Interface variants of a minibinder against a sigma factor-like protein

The target was a sigma factor-like helix-turn-helix DNA-binding protein from Actinomycetes.

Target sequence: MGFALLVVLDSLTPSERLAFVLHDIFAVPFRDIGKILGKSPDATKMIASRARRKVQAVDRPAGSGRERQEVVRAFRTAALSGDFEALLRVLDPNVKLTVDTPAGMVVTIGATEVATGARMFSGEVARQRPVLVNGIPGHMSWRPDGTPLSVIAFTVTEGRITGIHVLVDPARLAAIGMAAPA

Starting minibinder sequence: PSRRLRRLMVEVAKQFADPNYRFAAYFLLQAAKAFGAAEDQMTPGQAKLADDTLVSLMERFLARVERENN

This is the structural model for those sequences.
């Protein structure tokens, strides 16, 4: 859990992280944070808003966390079975897939492109475990030899997946320290 | 980061093992890490205000932990 939080928070600048944590987690008023950052309360609010979007995709709960988990589970089932039509039913037409690799970030936009990739990927996964990535539903996957393959987090809005963030950097995966399920 | 803040960070880190306080402890330590990374680009007044704010939050957090565990 803590390492998944580090992955998301590490994408924030120091100012963004301060503004987000102090306001959104600890309810420090924007006026006081602004004095810390040397910015107006309005500028500080904008910084926190950008940080919030980076930490939590545009996912606003359409219902309970159970509903979001069910959408993610449907994606996983469809991907593992290669069911292209089921993948298209749970993906927003403009879904954004972001893959964080050692060589850089790779972005794919669109449900058809994402579903095609997910269907082709399904054969590489030996084991998966559902996880929360900064409170966002996701899963961790391992190869047959037990080495970590990926961590994936899903942004769900109104019953559809609008964002997918994938971490495949071996060093960052190893730092999580989560063992494959038996 | 002041000596007082650094001492409070140690006490906050001890709470990470307790599921009831783990997330609050984690976020306090993440804010302190961000302050440390940004401190060189702050005026002394900004840095003092950031430090004082984090000290206040950590002291209130630790007081809550002690109250609820008694």
């Amino acid at each position: 859990m803590g390492f998944a939080l580090l992955v998301v928070l590490d994408s924030l600048t120091p100012s963004e992280r301060l503004a987000f944590v102090l306001h959104d987690i600890f309810a420090v008023p924007f006026r006081d944070i602004g004095k810390i950052l040397g910015k107006s309360p309005d500028a500080t609010k904008m910084i926190a808003s950008r940080a919030r979007r980076k930490v939590q995709a545009v996912d606003r709960p359409a219902g309970s966390g159970r509903e979001r988990q069910e959408v993610v589970r449907a994606f996983r089932t469809a991907a593992l079975s290669g069911d292209f039509e089921a993948l298209l039913r749970v993906l927003d037409p403009n879904v954004k897939l972001t893959v964080d690799t050692p060589a850089g970030m790779v972005v794919t936009i669109g449900a058809t492109e994402v579903a095609t990739g997910a269907r082709m990927f399904s054969g590489e996964v030996a084991r998966q475990r559902p996880v929360l990535v900064n409170g966002i539903p996701g899963h961790m996957s391992w190869r047959p030899d037990g080495t970590p393959l990926s961590v994936i987090a899903f942004t769900v809005t109104e019953g559809r997946i609008t964002g997918i963030h994938v971490l495949v950097d071996p060093a960052r995966l190893a730092a999580i320290g989560m063992a494959a399920p038996a | 980061p002041s000596r007082r803040l650094r001492r409070l960070m140690v006490e906050v880190a001890k709470q990470f093992a307790d599921p009831n306080y783990r997330f609050a402890a984690y976020f306090l330590l993440q804010a302190a890490k961000a302050f440390g990374a940004a401190e060189d680009q702050m005026t002394p007044g900004q840095a003092k205000l950031a430090d004082d704010t984090l000290v206040s939050l950590m002291e209130r957090f630790l007081a809550r932990v002690e109250r609820e565990n008694n």

All structures and outcomes described here were computed, and none was confirmed by experiment.

The first candidate made the edits F23E+Q46S in the starting design, which served as the initial baseline. Binder F23 had no steady partner, while Q46 lay against target I36. The predicted consequence was impaired binding. The complex could not be modelled with confidence, so no contacts were available to explain the loss.

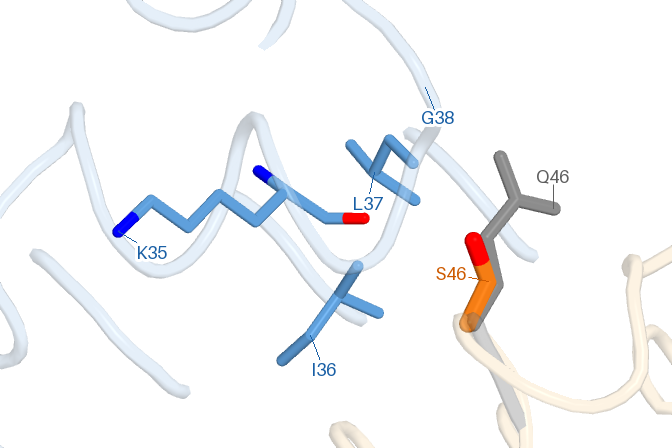
Q46S overlaid on the baseline pose, with the old side chain in gray, the new one in orange and target K35, I36, L37 and G38 in blue. These views use one predicted model apiece and draw its polar contacts as dashes; only those that persist from model to model count as bonds in the text.

In F27Y+Q46F, the glutamine beside target I36 was replaced along with binder F27, which touched target L9, V21, I25 and F26. This binder was predicted to fall far short of the baseline. It had no reliable pose. A hydroxyl may be unwelcome in that nonpolar patch, although either edit could have been responsible.

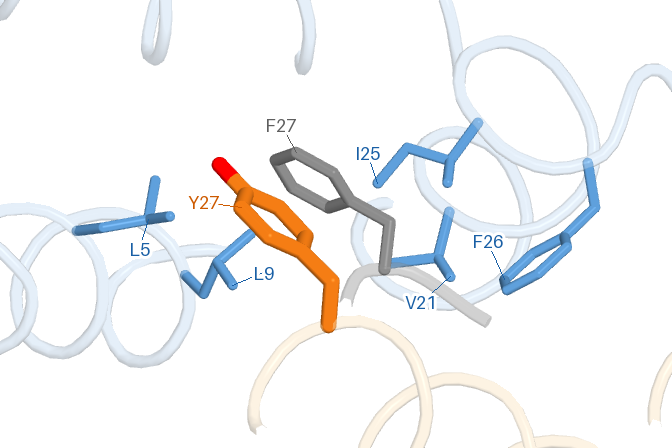
F27Y among target L5, L9, V21, I25 and F26.

F27R+Q46E put charges at the same two positions, facing the nonpolar patch and target I36. The computed hold on the target became much looser. The pose was again uncertain, but the cost of placing charged groups against hydrophobic side chains offered a plausible reason.

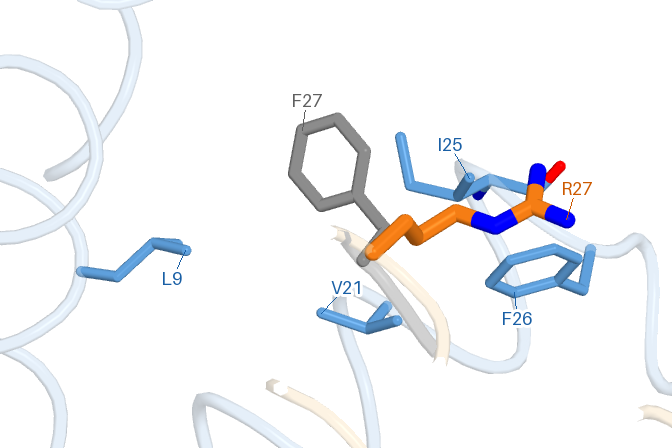
F27R overlaid on the baseline pose, with target L9, V21, I25 and F26.

F16L+F27A removed two rings from the binder, one without a steady partner and the other lying on target L9, V21, I25 and F26. A large enhancement of predicted binding followed, and this candidate became the baseline. L16 made no steady contact either, whereas A27 still reached target I25 and F26. This suggested that phenylalanine had been too bulky at position 27, though the edits were not separated.

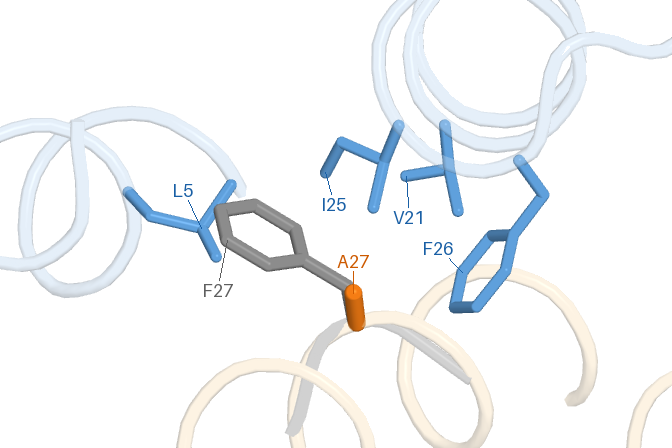
F27A with target L5, V21, I25 and F26, the old binder overlaid on the new pose.

R22F+A24S replaced an arginine close to the like charge of target R172 and an alanine that grazed target F26. In the prediction, this binder greatly underperformed the baseline. F22 met target L6, F23 gained target M1, and S24 still only grazed target F26. These contacts did not explain the loss, although serine may have destabilized the binder's second helix.

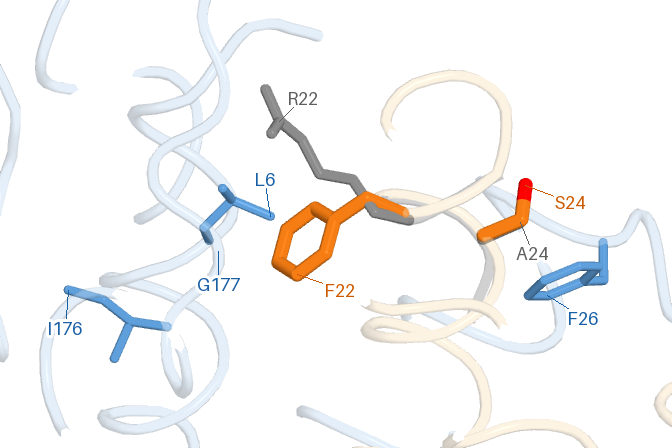
R22F+A24S with target L6, F26, I176 and G177, shown in the new pose.

Q46F+L57I altered the binder's third helix, where Q46 rested on target I36 and L57 on target F26. The edits left the expected grip far weaker. No dependable pose emerged, and the effect of losing the glutamine could not be distinguished from that of reshaping the leucine.

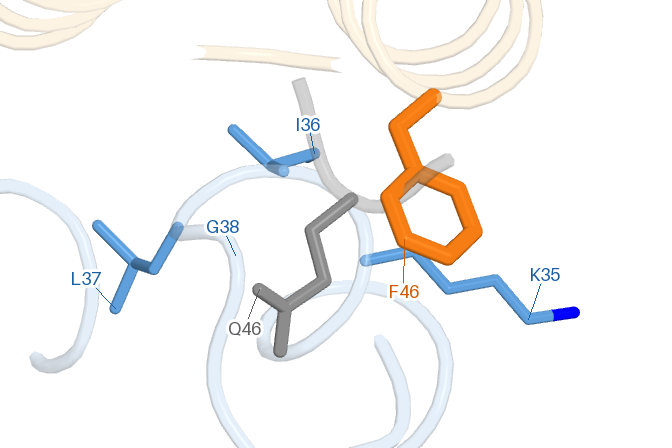
Q46F beside target K35, I36, L37 and G38.

F23Y+A34I changed a ring that touched target G2 and an alanine set among target P14, R17 and L18. Modelled binding was impaired. Y23 reached target G2, F3 and L6 and hydrogen-bonded to target D100, while I34 kept the alanine's partners. Among other rearrangements, A27 exchanged target I25 and F26 for V21, and Q30 lost target L9. The added contacts may have come at the expense of central packing.

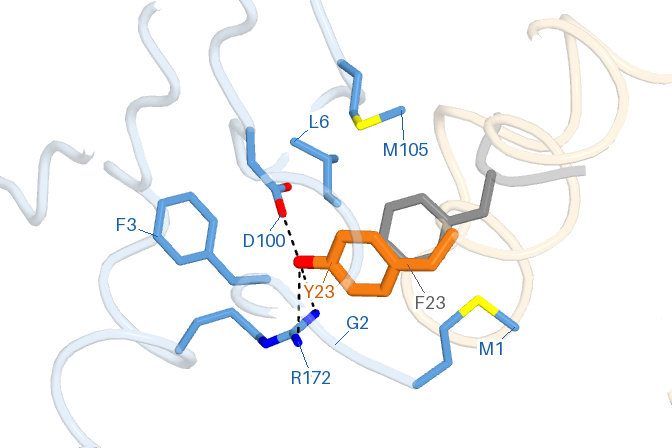
F23Y with nearby target residues, including G2, F3, L6 and D100.

R22Y+A38I replaced the arginine near target R172 and an alanine that scarcely reached target P14. The binder bearing both edits was predicted to outperform the baseline and took its place. In a shifted pose, Y22 lay on target L6 and I38 on target P14 and L18. Binder F35 also gained target L18, and Q46 hydrogen-bonded to the backbone of target I36. Fuller hydrophobic packing and relief of charge repulsion could both have contributed.

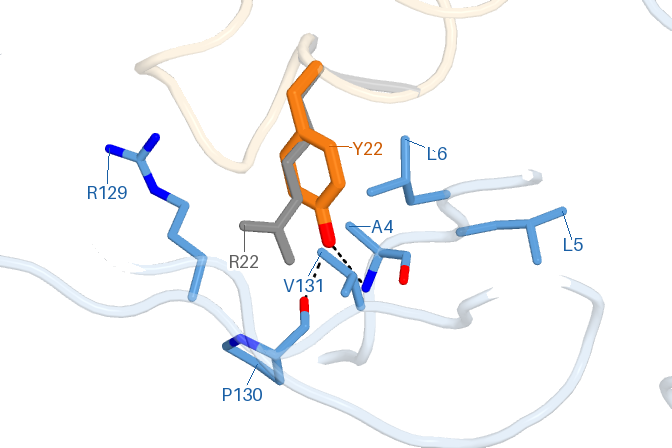
R22Y in the new pose, with target residues including A4, L5 and L6.

A27L+L49G enlarged the alanine against target I25 and F26 and removed the side chain lying on target K35 and I36. The predicted hold was left much looser. L27 added target V21, but G49 hardly reached target I36, the binder moved, and its F35 contact and Q46 hydrogen bond disappeared. Crowding at position 27 would fit the earlier variants, although glycine probably also cost packing and helix stability.

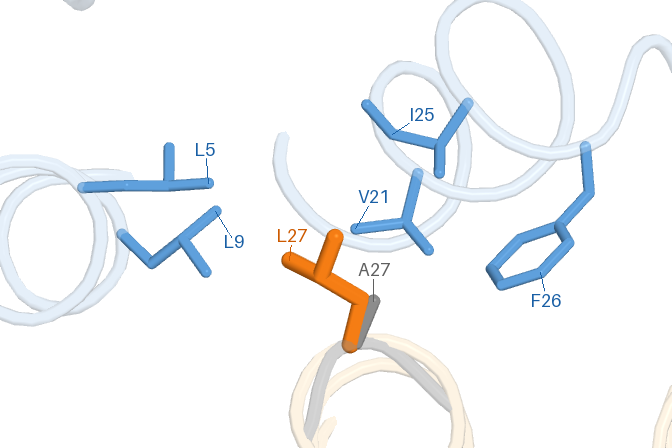
A27L in the new pose, among target L5, L9, V21, I25 and F26.

L28I+F35W changed residues that touched target F26 and L18, respectively. What followed was a large impairment of computed binding. Both contacts survived, and W35 extended to target I36, while Q46 stopped packing there. The larger ring may have competed with the glutamine for space, but a cost from L28I could not be excluded.

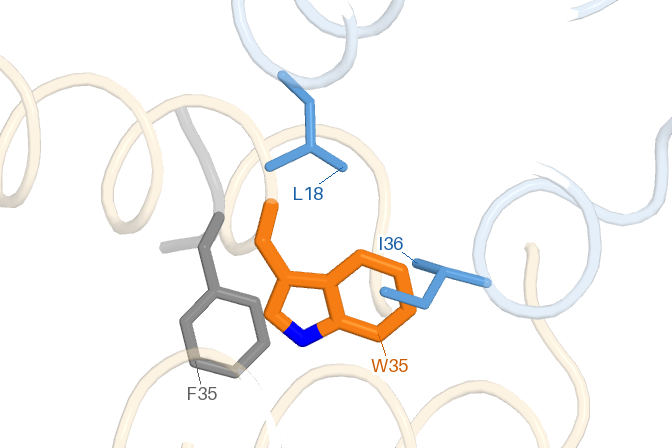
F35W with target L18 and I36.

Y22A+K33F removed the ring on target L6 and a lysine near the positive charge of target R17. This binder was predicted to perform about like the baseline, and neither edit was kept. The pose shifted, bringing binder L16, A22 and Y26 against target M105, while F33 brushed target R17 and K96. Tyrosine thus seemed dispensable at position 22, at least where other contacts could compensate.

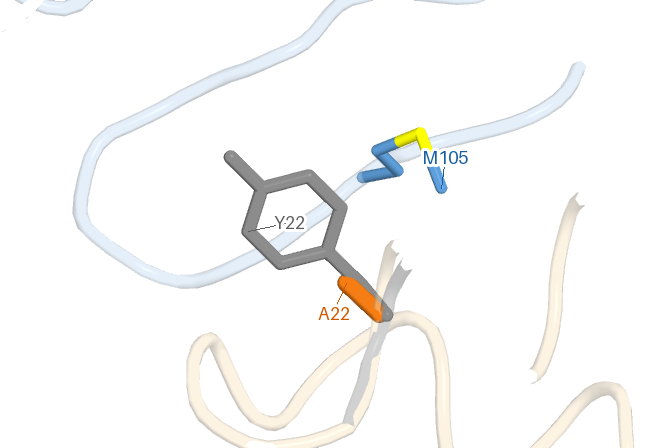
Y22A beside target M105, shown in the new pose.

Y22R+Q46E restored arginine in place of the tyrosine on target L6 and put an acid in place of the glutamine bonded to target I36. The modelled hold loosened. The binder shifted, R22 only grazed target A175, and E46 touched target I36 without the hydrogen bond. Glutamate cannot donate to a backbone carbonyl as glutamine can, which may account for part of the loss.

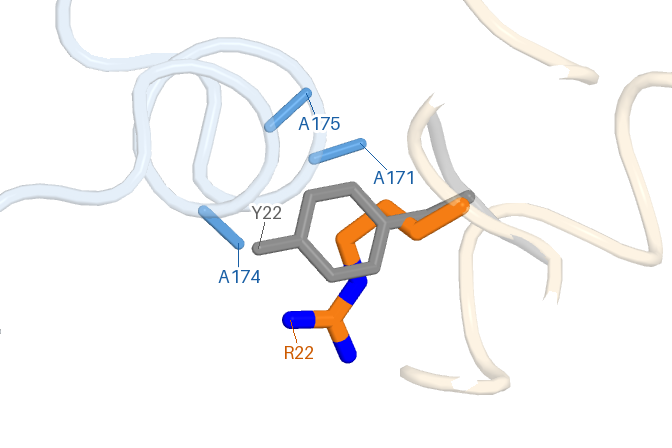
Y22R in the new pose, near target A171, A174 and A175.

Q30V+Q46F substituted hydrophobic residues for two glutamines, one on target L9 and the other bonded to target I36. Predicted binding suffered severely. The binder could not be placed reliably. Q46F had now accompanied large losses alongside three different edits, which implicated the ring without isolating it.

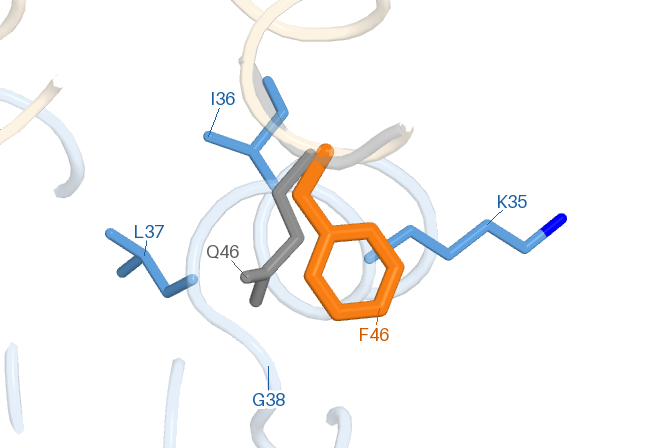
Q46F overlaid on the baseline pose, with target K35, I36, L37 and G38.

L49P+L57A replaced the leucine on target K35 and I36 and the leucine on target F26 and V28. This binder ranked far below the baseline in predicted binding. P49 barely reached target I36, A57 had no steady partner, and in the altered pose A27 lost target I25 and F26. Proline probably distorted the third helix, compounding the loss of nonpolar surface.

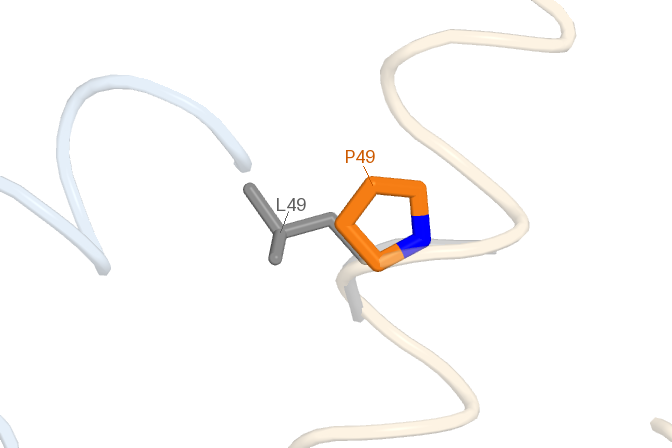
L49P in the new pose, with no target residue close enough to be drawn.

F23Y+A31V enlarged the ring on target L5 and I25 and the alanine on target V21. The computed grip became far weaker. Y23 touched target M1 and I25, and V31 spread across target L18, V21 and L22, but the binder's F35 contact and Q46 hydrogen bond were lost. Valine may have wedged the surfaces apart, although F23Y had also featured in an earlier loss.

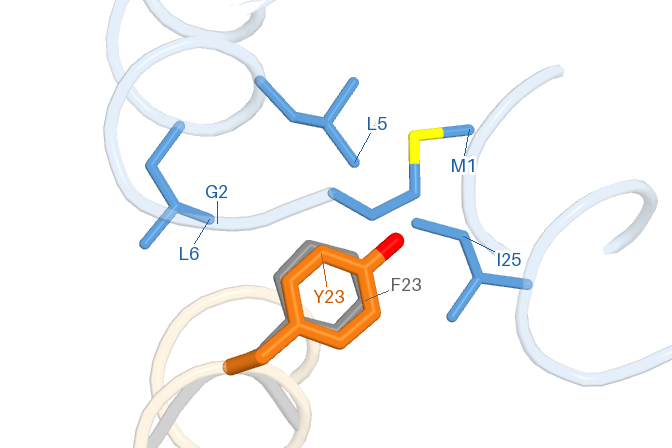
F23Y in the new pose, with target M1, G2, L5, L6 and I25.

Q30I+T53Y changed residues resting on target L9 and I36, respectively. The result was a marked impairment of predicted binding. I30 touched target L9 and R17, while Y53 left target I36 for V28 and D32, hydrogen-bonding to the latter. The pose moved, again sacrificing the F35 contact and Q46 hydrogen bond, perhaps to accommodate the tyrosine.

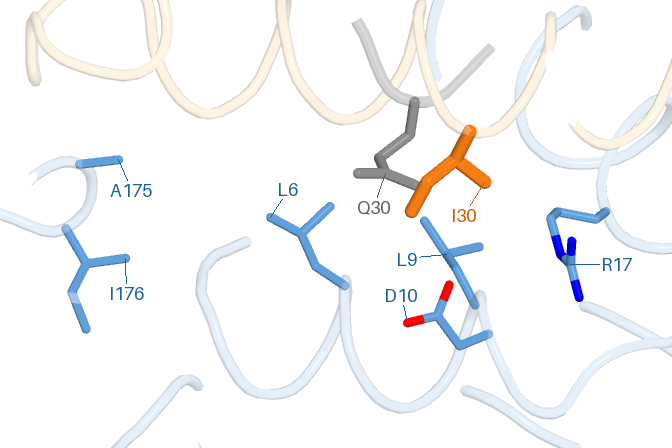
Q30I with target residues including L6, L9, D10 and R17.

F23L+L57W replaced the phenylalanine on target L5 and I25 and the leucine on target F26 and V28. This binder was computed to underperform the baseline by a wide margin. L23 touched target M1 and G2 instead, W57 gained no new partners, and the Q46 hydrogen bond disappeared. Lost packing at position 23 and excess bulk at position 57 were both plausible causes.

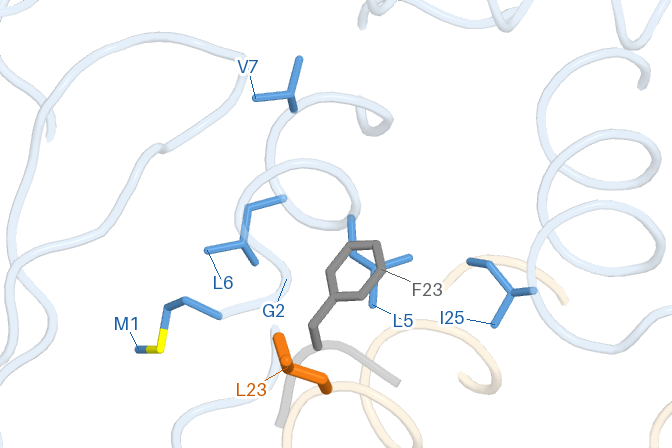
F23L with target M1, G2, L5, L6, V7 and I25.

Q46S+L49F shortened the glutamine bonded to target I36 and enlarged the leucine on target K35 and I36. The edits left the expected hold much looser. S46 hydrogen-bonded to the backbone of target K35, F49 added target D32, and binder M42 met target I36. These gains apparently did not replace the original fit, though the contacts alone did not explain so large a loss.

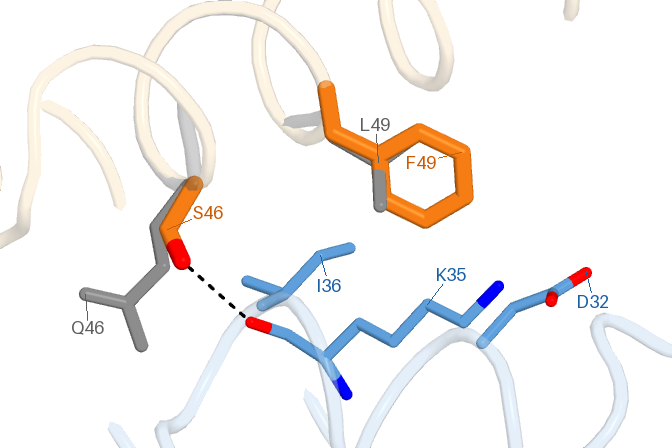
Q46S+L49F in the new pose, with target D32, K35 and I36.

The best design overall carried F16L+R22Y+F27A+A38I. Its interface was modelled with confidence, and its predicted binding was far better than that of the start.

Final sequence: PSRRLRRLMVEVAKQLADPNYYFAAYALLQAAKAFGAIEDQMTPGQAKLADDTLVSLMERFLARVERENN

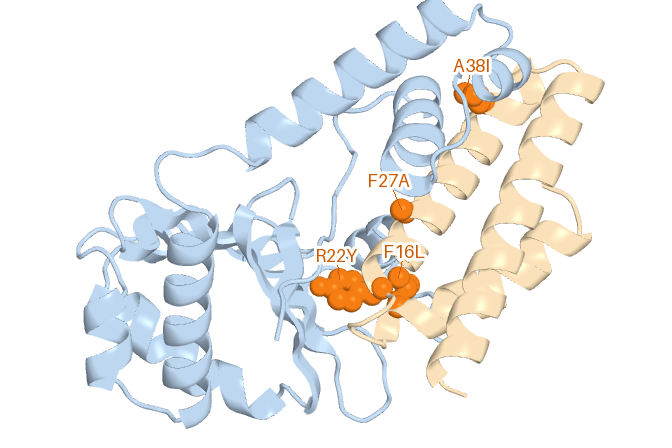
The final complex, with the target in pale blue, the binder in pale orange and side chains that differ from the start as orange spheres.

Taken together, the predictions favored a closely fitting, largely nonpolar second helix, although paired edits left each individual preference an inference. Alanine suited binder positions 27, 31 and 34, facing target I25 and F26, V21, and the patch of P14, R17 and L18, respectively. Larger side chains surrounded these, with F23 on target L5 and I25, L28 on target F26, Q30 on target L9, and F35 and I38 on target L18. Binder Y26, which was never varied, lay on target L6 and hydrogen-bonded to the backbone of target V7. Position 22 accommodated tyrosine or, alongside K33F, alanine.

On the third helix, the predictions favored glutamine at position 46, which both packed against target I36 and bonded to its backbone. They also favored leucine at 49 and threonine at 53 around the same target residue, and leucine at 57 against target F26 and V28. They argued against bulk or charge at position 27, larger residues at 31, 34, 35, 53 and 57, glycine or proline at 49, and additional contacts obtained at the cost of the fit around target L18, F26 and I36.